# Substitutions in a nanobody designed against a ferredoxin domain protein

Target, a (2Fe-2S) ferredoxin domain-containing protein from Micromonosporaceae: MTDAPPPDVPAVLVCRGCCCGTVAKHPDTDHEAHLARLHRAQEAGELTVRVTDCLNNCDNSNTVVVRPSTAGRRLGGRVTWFGEVLDTGLVEELVSWTAAGGPGAARLPARLADRRQEAPSDRTVAPGE

Starting binder, a 122-residue nanobody: QVQLQESGGGLVQAGGSLRLSCAASGRIDEFYTMGWFRQAPGKEREFVAAVFGRGGLAYNADSVKGRFTISRDNAKNTVSLQMNSLKPEDTAVYYCAAREGLVLTENRVAYWGQGTQVTVSS

The predicted pose of the binder on its target:
Amino acid sequence: MTDAPPPDVPAVLVCRGCCCGTVAKHPDTDHEAHLARLHRAQEAGELTVRVTDCLNNCDNSNTVVVRPSTAGRRLGGRVTWFGEVLDTGLVEELVSWTAAGGPGAARLPARLADRRQEAPSDRTVAPGE
Amino acid sequence: QVQLQESGGGLVQAGGSLRLSCAASGRIDEFYTMGWFRQAPGKEREFVAAVFGRGGLAYNADSVKGRFTISRDNAKNTVSLQMNSLKPEDTAVYYCAAREGLVLTENRVAYWGQGTQVTVSS
């Protein structure tokens, strides 16, 4: 009962549909550098990354969704939506939080908490909750 | 800023038992994982066991499953490793390790203890 398997890592879903990741809407954001940073964290085994189509959250681009690990979910962690993830510092904090365990298992930094939001009301495009 | 002190190592005959303890000084809380690695002469350091500060989440390497039990006392900031049915191949320096987060892999360890020798004679 105390010999649970090693915890898996949280999954990060990165929106690159509709308005997310576009120079037209967000010309001052280095969208490719943000994605590259997340991929480096995946290569280090700290999280998984999946680039997704539109998550129906255009008013809050760029959208990132974090799914808890199995251990995080047992600890009460839930799928966590972030909007307006537009600066490199926020991406670094998101990687650090996720690598420490993410939802349910790590304290959410204040700057990320400021970007936390509810999932869009229209659920026809699901992030895999 | 966190210091880890191991105790409880020593010499024991095969089939015997030892209990290792590791006390943390500094700011370790329930969002930290504490655990143990070991390094035998001429081998790479390997994971032994870990326990997260919340939810009773503990796990062991396959090589020690069923023989070693890790436990943690958050009030005292200590982690213990009960080692039963010891074998000569368990001979190693045992290192206490800690990091904030769930996964305690060698490349993610933030704080290491100095190590304590465990020797299992045949």

The site combines target helix residues such as A71, L75 and A100 with loops around P6, E46 and G104 to R107. The binder meets it with all three CDRs, including salt bridges from its D29 and E100 to target R107. Numbering is sequential along each chain and follows no antibody scheme.

All structures and outcomes here are computed, and no binding has been measured. Each step modifies the template, meaning the best design so far, and is compared with it.

## Step 1: L57T/A58T

In CDR2, binder L57 rests against target A71 and L75, while binder A58 grazes target T2, D3 and A4. Predicted affinity for the variant goes down sharply, and the template stays. The model cannot place the variant reliably. Threonine may cover the nonpolar helix surface less well than leucine, though A58T could also contribute.

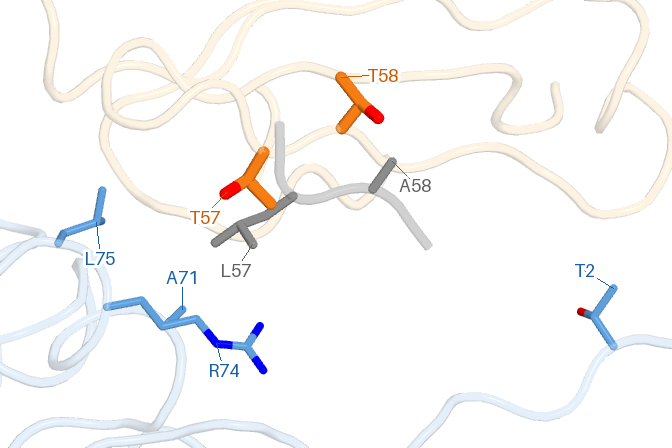
L57T/A58T near target T2, A71, R74 and L75, with old side chains gray, new ones orange and target residues blue. Here and below, any dashes link polar atoms that lie close in one sampled model; the discussion ignores those that don't recur across predictions.

## Step 2: R54S/G101L

Binder R54 hydrogen-bonds to the backbone of target G104, and binder G101 lightly touches target A100. In predicted binding, the variant underperforms the template by a wide margin and is dropped. No dependable pose emerges. Serine lacks arginine's reach and leucine adds bulk close to the target, so either could be responsible.

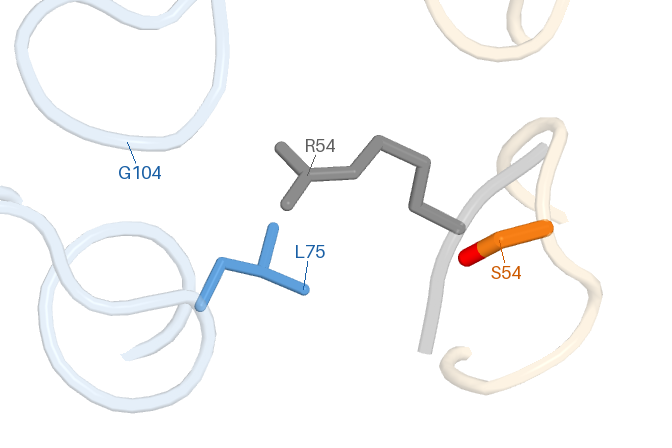
R54S, overlaid on the earlier pose, with target L75 and G104.

## Step 3: L102V

In CDR3, binder L102 lies against target P7, G101 and A105 and shares a backbone hydrogen bond with target A100. The predicted effect of L102V on binding is detrimental, so leucine stays. The variant's placement is uncertain. Valine is one carbon shorter and may underfill this nonpolar space.

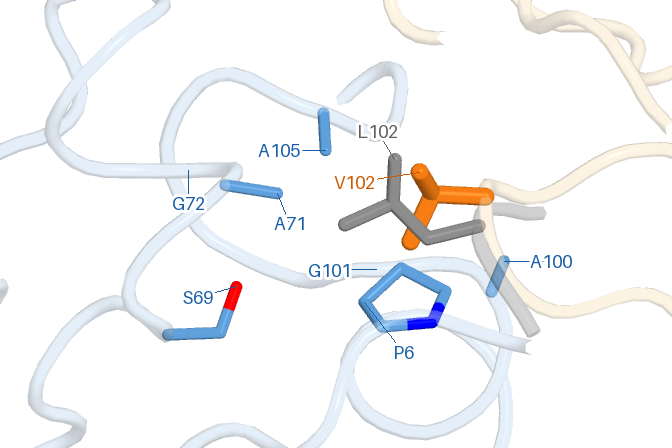
L102V among target P6, A71, A100, G101 and A105.

## Step 4: F31Y/L102I

Binder F31, in CDR1, sits against target A105, A106 and R107, and binder L102 has the contacts just described. In the modelled complex, F31Y/L102I is an affinity-enhancing change, and it becomes the template.

Y31 keeps the same partners. I102 retains target P7 and the backbone bond to A100, but lets go of target G101 and A105. Both substitutions roughly preserve size and character, which probably helps them fit, but the contacts neither explain the gain nor show which supplies it.

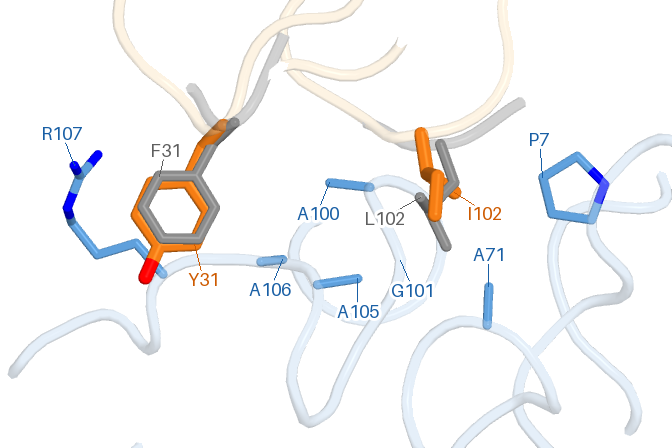
F31Y/L102I with target P7, A100, A105, A106 and R107.

## Step 5: Y31R/G56R/L57G

Binder Y31 covers target A105 to R107, binder G56 has no lasting contact, and binder L57 leans on target L75. With these substitutions, predicted affinity falls steeply, and the template is kept. The complex cannot be modelled with confidence. Plausible causes include a positive charge beside target R107 and the loss of leucine's hydrophobic contact.

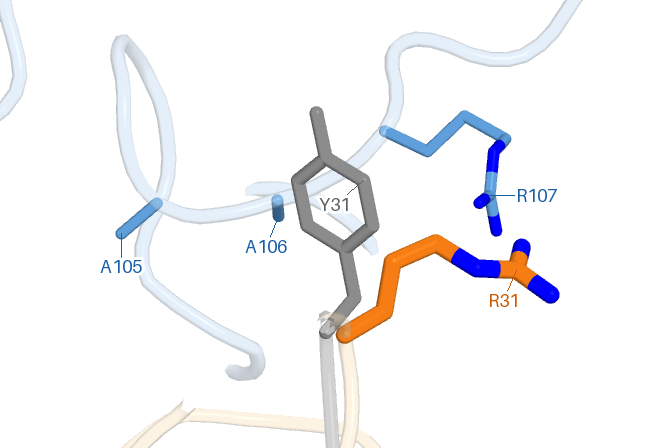
Y31R, overlaid on the earlier pose, with target A105, A106 and R107.

## Step 6: L104F

Binder L104, in CDR3, makes no persistent contact with the target. If we introduce L104F, we see tighter predicted binding, and the variant becomes the template.

F104 also stays off the target, but other contacts shift. Binder R54 gains a hydrogen bond to the backbone of target L75, binder E100 settles against target R107, and binder I102 adds a backbone bond to target A105. Binder Y31 loses its contact with that alanine. The ring may act indirectly, by steadying CDR3 in a shape that suits the site.

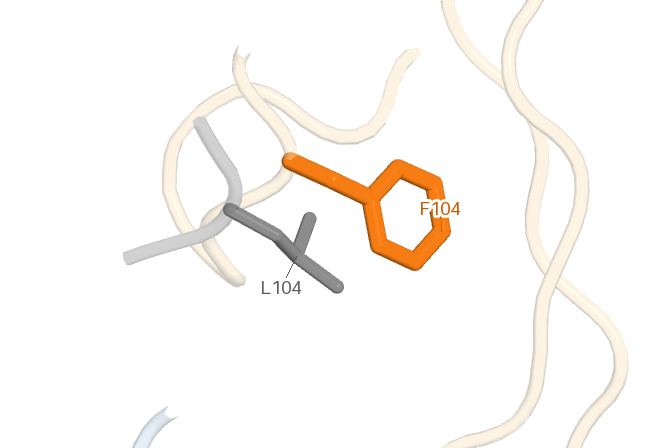
L104F, with no target residue close enough to be drawn.

## Step 7: R99F/E100K

Binder R99 brushes target A100, and binder E100 lies along target R107 in a salt bridge. Predicted affinity goes down greatly, so the template stands.

F99 makes no stable contact, K100 only skims target A100, and the salt bridge is gone. Backbone bonds from binder I102 to target A105 and binder V103 to target A100 also disappear, and new contacts with target T2, A4 and A105 do not compensate. Charge reversal beside an arginine is a likely cause, though it is not isolated.

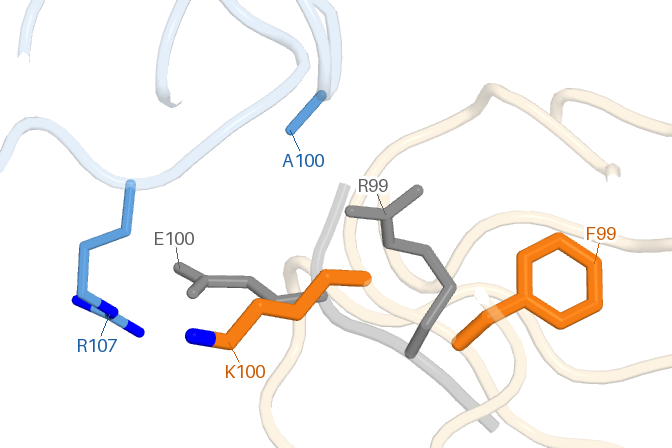
R99F/E100K with target A100 and R107.

## Step 8: I102T/R108L

Binder I102 touches target P7 and A105 and bonds through its backbone to target A100 and A105. Binder R108 forms a salt bridge with target E46. The variant's modelled binding badly underperforms the template, and it is set aside. No trustworthy pose is found. Threonine is small and polar for a hydrophobic position, and leucine cannot pair with glutamate, so both may cost something.

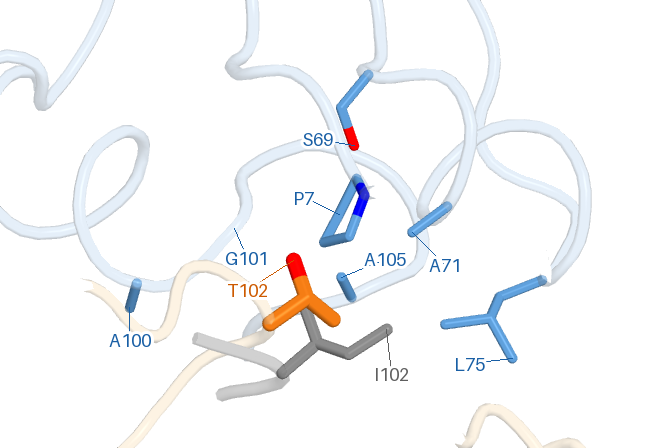
I102T among target P7, A71, L75, A100 and A105.

## Step 9: Y59F

Binder Y59 has only glancing contact with target A4 and P7. The computed effect of Y59F on binding is about neutral, and the template keeps tyrosine. F59 just reaches target P5, suggesting that the hydroxyl contributes little here.

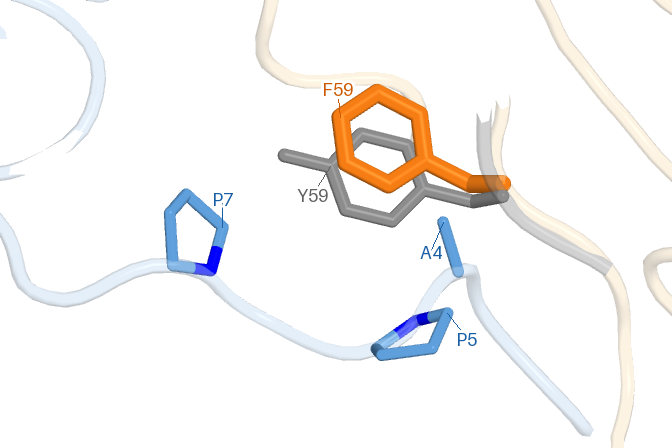
Y59F beside target A4, P5 and P7.

## Step 10: R99Y

Binder R99, still at the edge of target A100, now changes alone. In the predicted complex, R99Y is an affinity-reducing change and is not kept. Yet Y99 sits more firmly against target A100, and binder R108 gains contact with target A99. These contacts do not explain the loss; arginine may help support the binder's own loop.

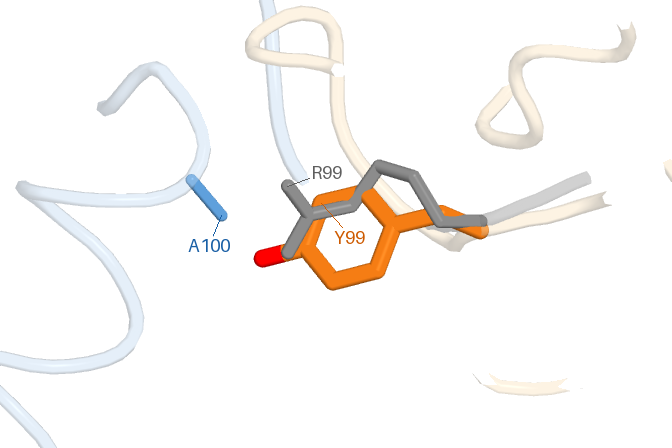
R99Y beside target A100.

## Step 11: G55Y/G101F

Binder G55 grazes target L75, and binder G101 lies just within reach of target A100, A105 and A106. With aromatic rings at both positions, expected affinity falls heavily, and the glycines stay. The model settles on no clear pose. Either ring could crowd the target or disturb a turn that needs glycine's flexibility.

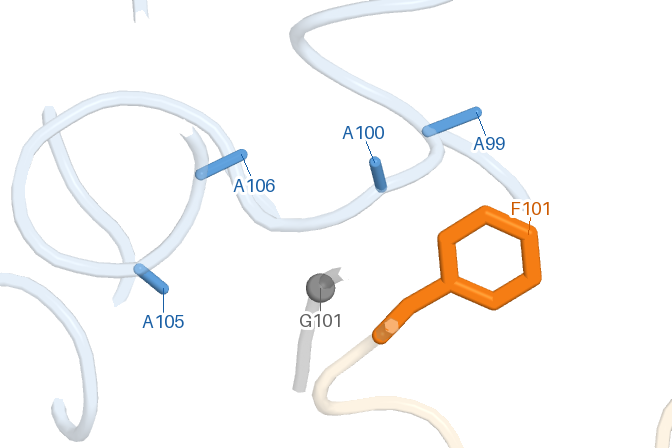
G101F with target A99, A100, A105 and A106.

## Step 12: F52L/G101F

Binder F52 spans target L75 and A105, and binder G101 sits as before. If we introduce F52L/G101F, we see much looser predicted binding, leaving the template unchanged. Placement is again unreliable. G101F is common to this step and the previous one, which makes it a suspect, although losing the ring at 52 may also matter.

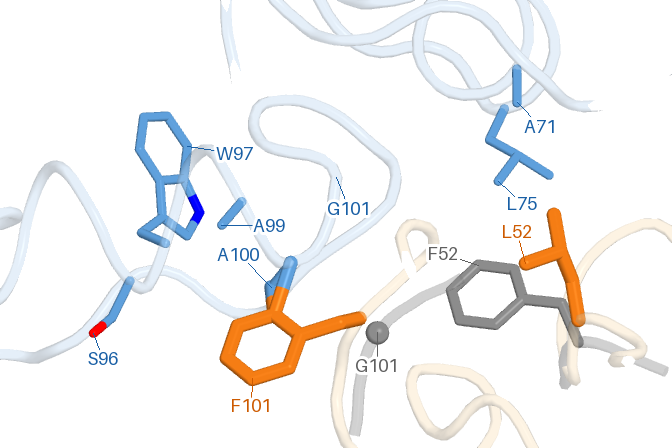
F52L/G101F with target A71, L75, W97, A100 and G101.

## Step 13: G55T/I102L

Binder G55 borders target L75, while binder I102 holds its contacts with target P7, A100 and A105. Predicted affinity goes down a long way, and the variant is discarded. It has no well-defined pose. The starting design accommodates leucine at 102, so suspicion leans toward the branched threonine at 55, but the two are not separated.

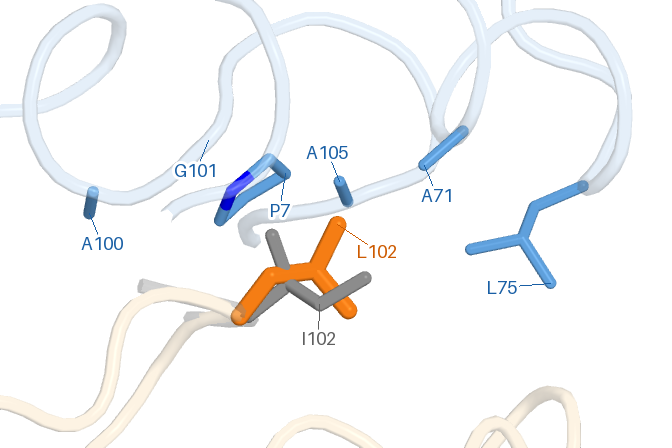
I102L, overlaid on the earlier pose, with target P7, L75, A100 and A105.

## Step 14: G101K

Binder G101, close to target A100, A105 and A106, is replaced on its own. In predicted binding, G101K falls far short of the template, which is retained. The variant cannot be positioned with any certainty. This substitution alone is enough for a large loss, and together with the leucine and phenylalanine variants it suggests that the position has no room for a large side chain, charged or not.

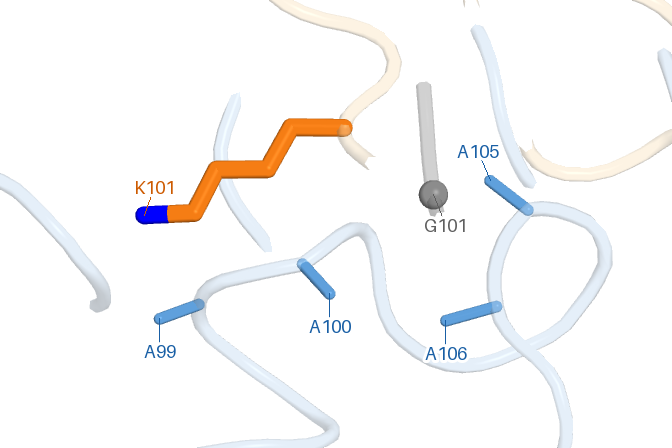
G101K with target A99, A100, A105 and A106.

## Step 15: F52L/E100N/V103L

Binder F52 contacts target L75 and A105, and binder E100 pairs with target R107. Binder V103 touches target A100 and shares a backbone bond with it. The predicted effect on binding is strongly detrimental, and nothing is carried forward.

L52 leaves the target, N100 merely brushes target A100, and L103 moves to target P7 and V9. Binder Y31 regains target A105, but the salt bridges to target R107 (from 100) and E46 are lost, as are the bonds from binder R54 to target L75 and binder I102 to target A105. The whole interface seems to slip, with no single substitution clearly to blame.

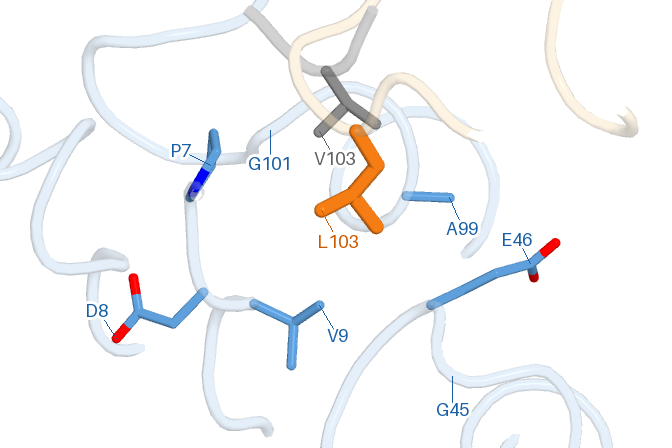
V103L with target P7, V9, E46 and A99.

## Step 16: V103T/T105H/R108K

Binder V103 bonds to the backbone of target A100, binder T105 stays clear of the target, and binder R108 pairs with target E46. In the computed complex, this is an affinity-enhancing change, and it becomes the template.

T103 keeps valine's contacts and adds a hydrogen bond to the backbone of target A99. K108 preserves the salt bridge, H105 remains off the target, and binder I102 gains target P6. Threonine offers a hydroxyl on a valine-like shape, a plausible source of the gain, though the credit belongs to the set.

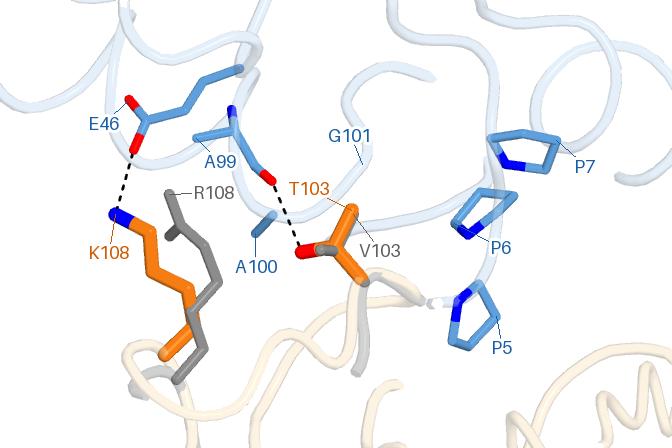
V103T/R108K with target P6, E46, A99 and A100.

## Step 17: M34I/G56D/E100R

Binder M34 and G56 have no regular target contact, while binder E100 pairs with target R107. With all three replaced, predicted affinity falls drastically, and the template holds. No convincing pose results. Arginine facing arginine would turn attraction into repulsion, consistent with the other variants at 100, though the accompanying substitutions may contribute.

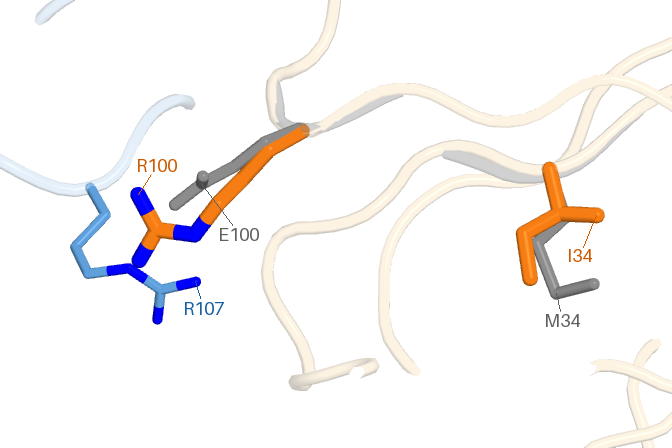
M34I/E100R, overlaid on the earlier pose, with target R107.

## Step 18: I102W

Binder I102 rests against target P6 and A105, with backbone bonds to target A100 and A105. If we introduce I102W, we see far looser predicted binding, so isoleucine stays. W102 keeps both bonds and the A105 contact, but it loses target P6, as does binder Y59. The indole is probably too large and may displace the target's N-terminal segment.

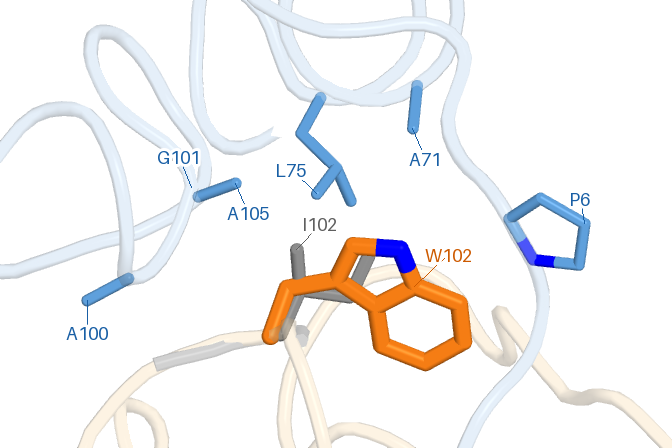
I102W among target P6, A71, L75, A100 and A105.

## The resulting design

The best design is the template from step 16, carrying F31Y/L102I/V103T/L104F/T105H/R108K. Its predicted binding is far better than the starting design's, and its interface is modelled with confidence.

Final sequence: QVQLQESGGGLVQAGGSLRLSCAASGRIDEYYTMGWFRQAPGKEREFVAAVFGRGGLAYNADSVKGRFTISRDNAKNTVSLQMNSLKPEDTAVYYCAAREGITFHENKVAYWGQGTQVTVSS

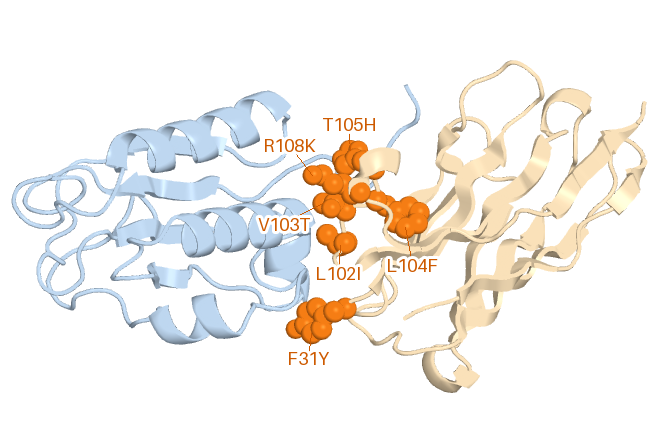
The whole final complex, with the target pale blue, the binder pale orange and side chains that differ from the start as orange spheres.

## What this target wants from a binder

The predictions favor a CDR3 that hydrogen-bonds to the backbone of target A99, A100 and A105. That goes with glycine at binder 101, a medium-sized aliphatic residue such as isoleucine at 102, and threonine at 103. Phenylalanine at binder 104 helps without touching the target, and arginine fares better than tyrosine at binder 99.

Around this core, the favored designs match the target's charges, with binder D29 and E100 facing target R107 and a basic residue at binder 108 facing target E46. They keep an aromatic ring at binder 31 over target A106 and R107, and cover target L75 with binder F52 and L57. Binder R54 reaches the backbone of target L75 and G104, while binder F47 and Y59 meet the target's proline-rich N-terminal segment. Many of these preferences rest on combined substitutions or on contacts alone. Binder D62 remains near target D3, an untested pairing of like charges.

The predictions argue most directly against a large side chain at binder 101, and against shrinking or greatly enlarging 102. Variants that remove the acid at binder 100, or replace binder F52, G55 or L57, also fare poorly, though always alongside other substitutions.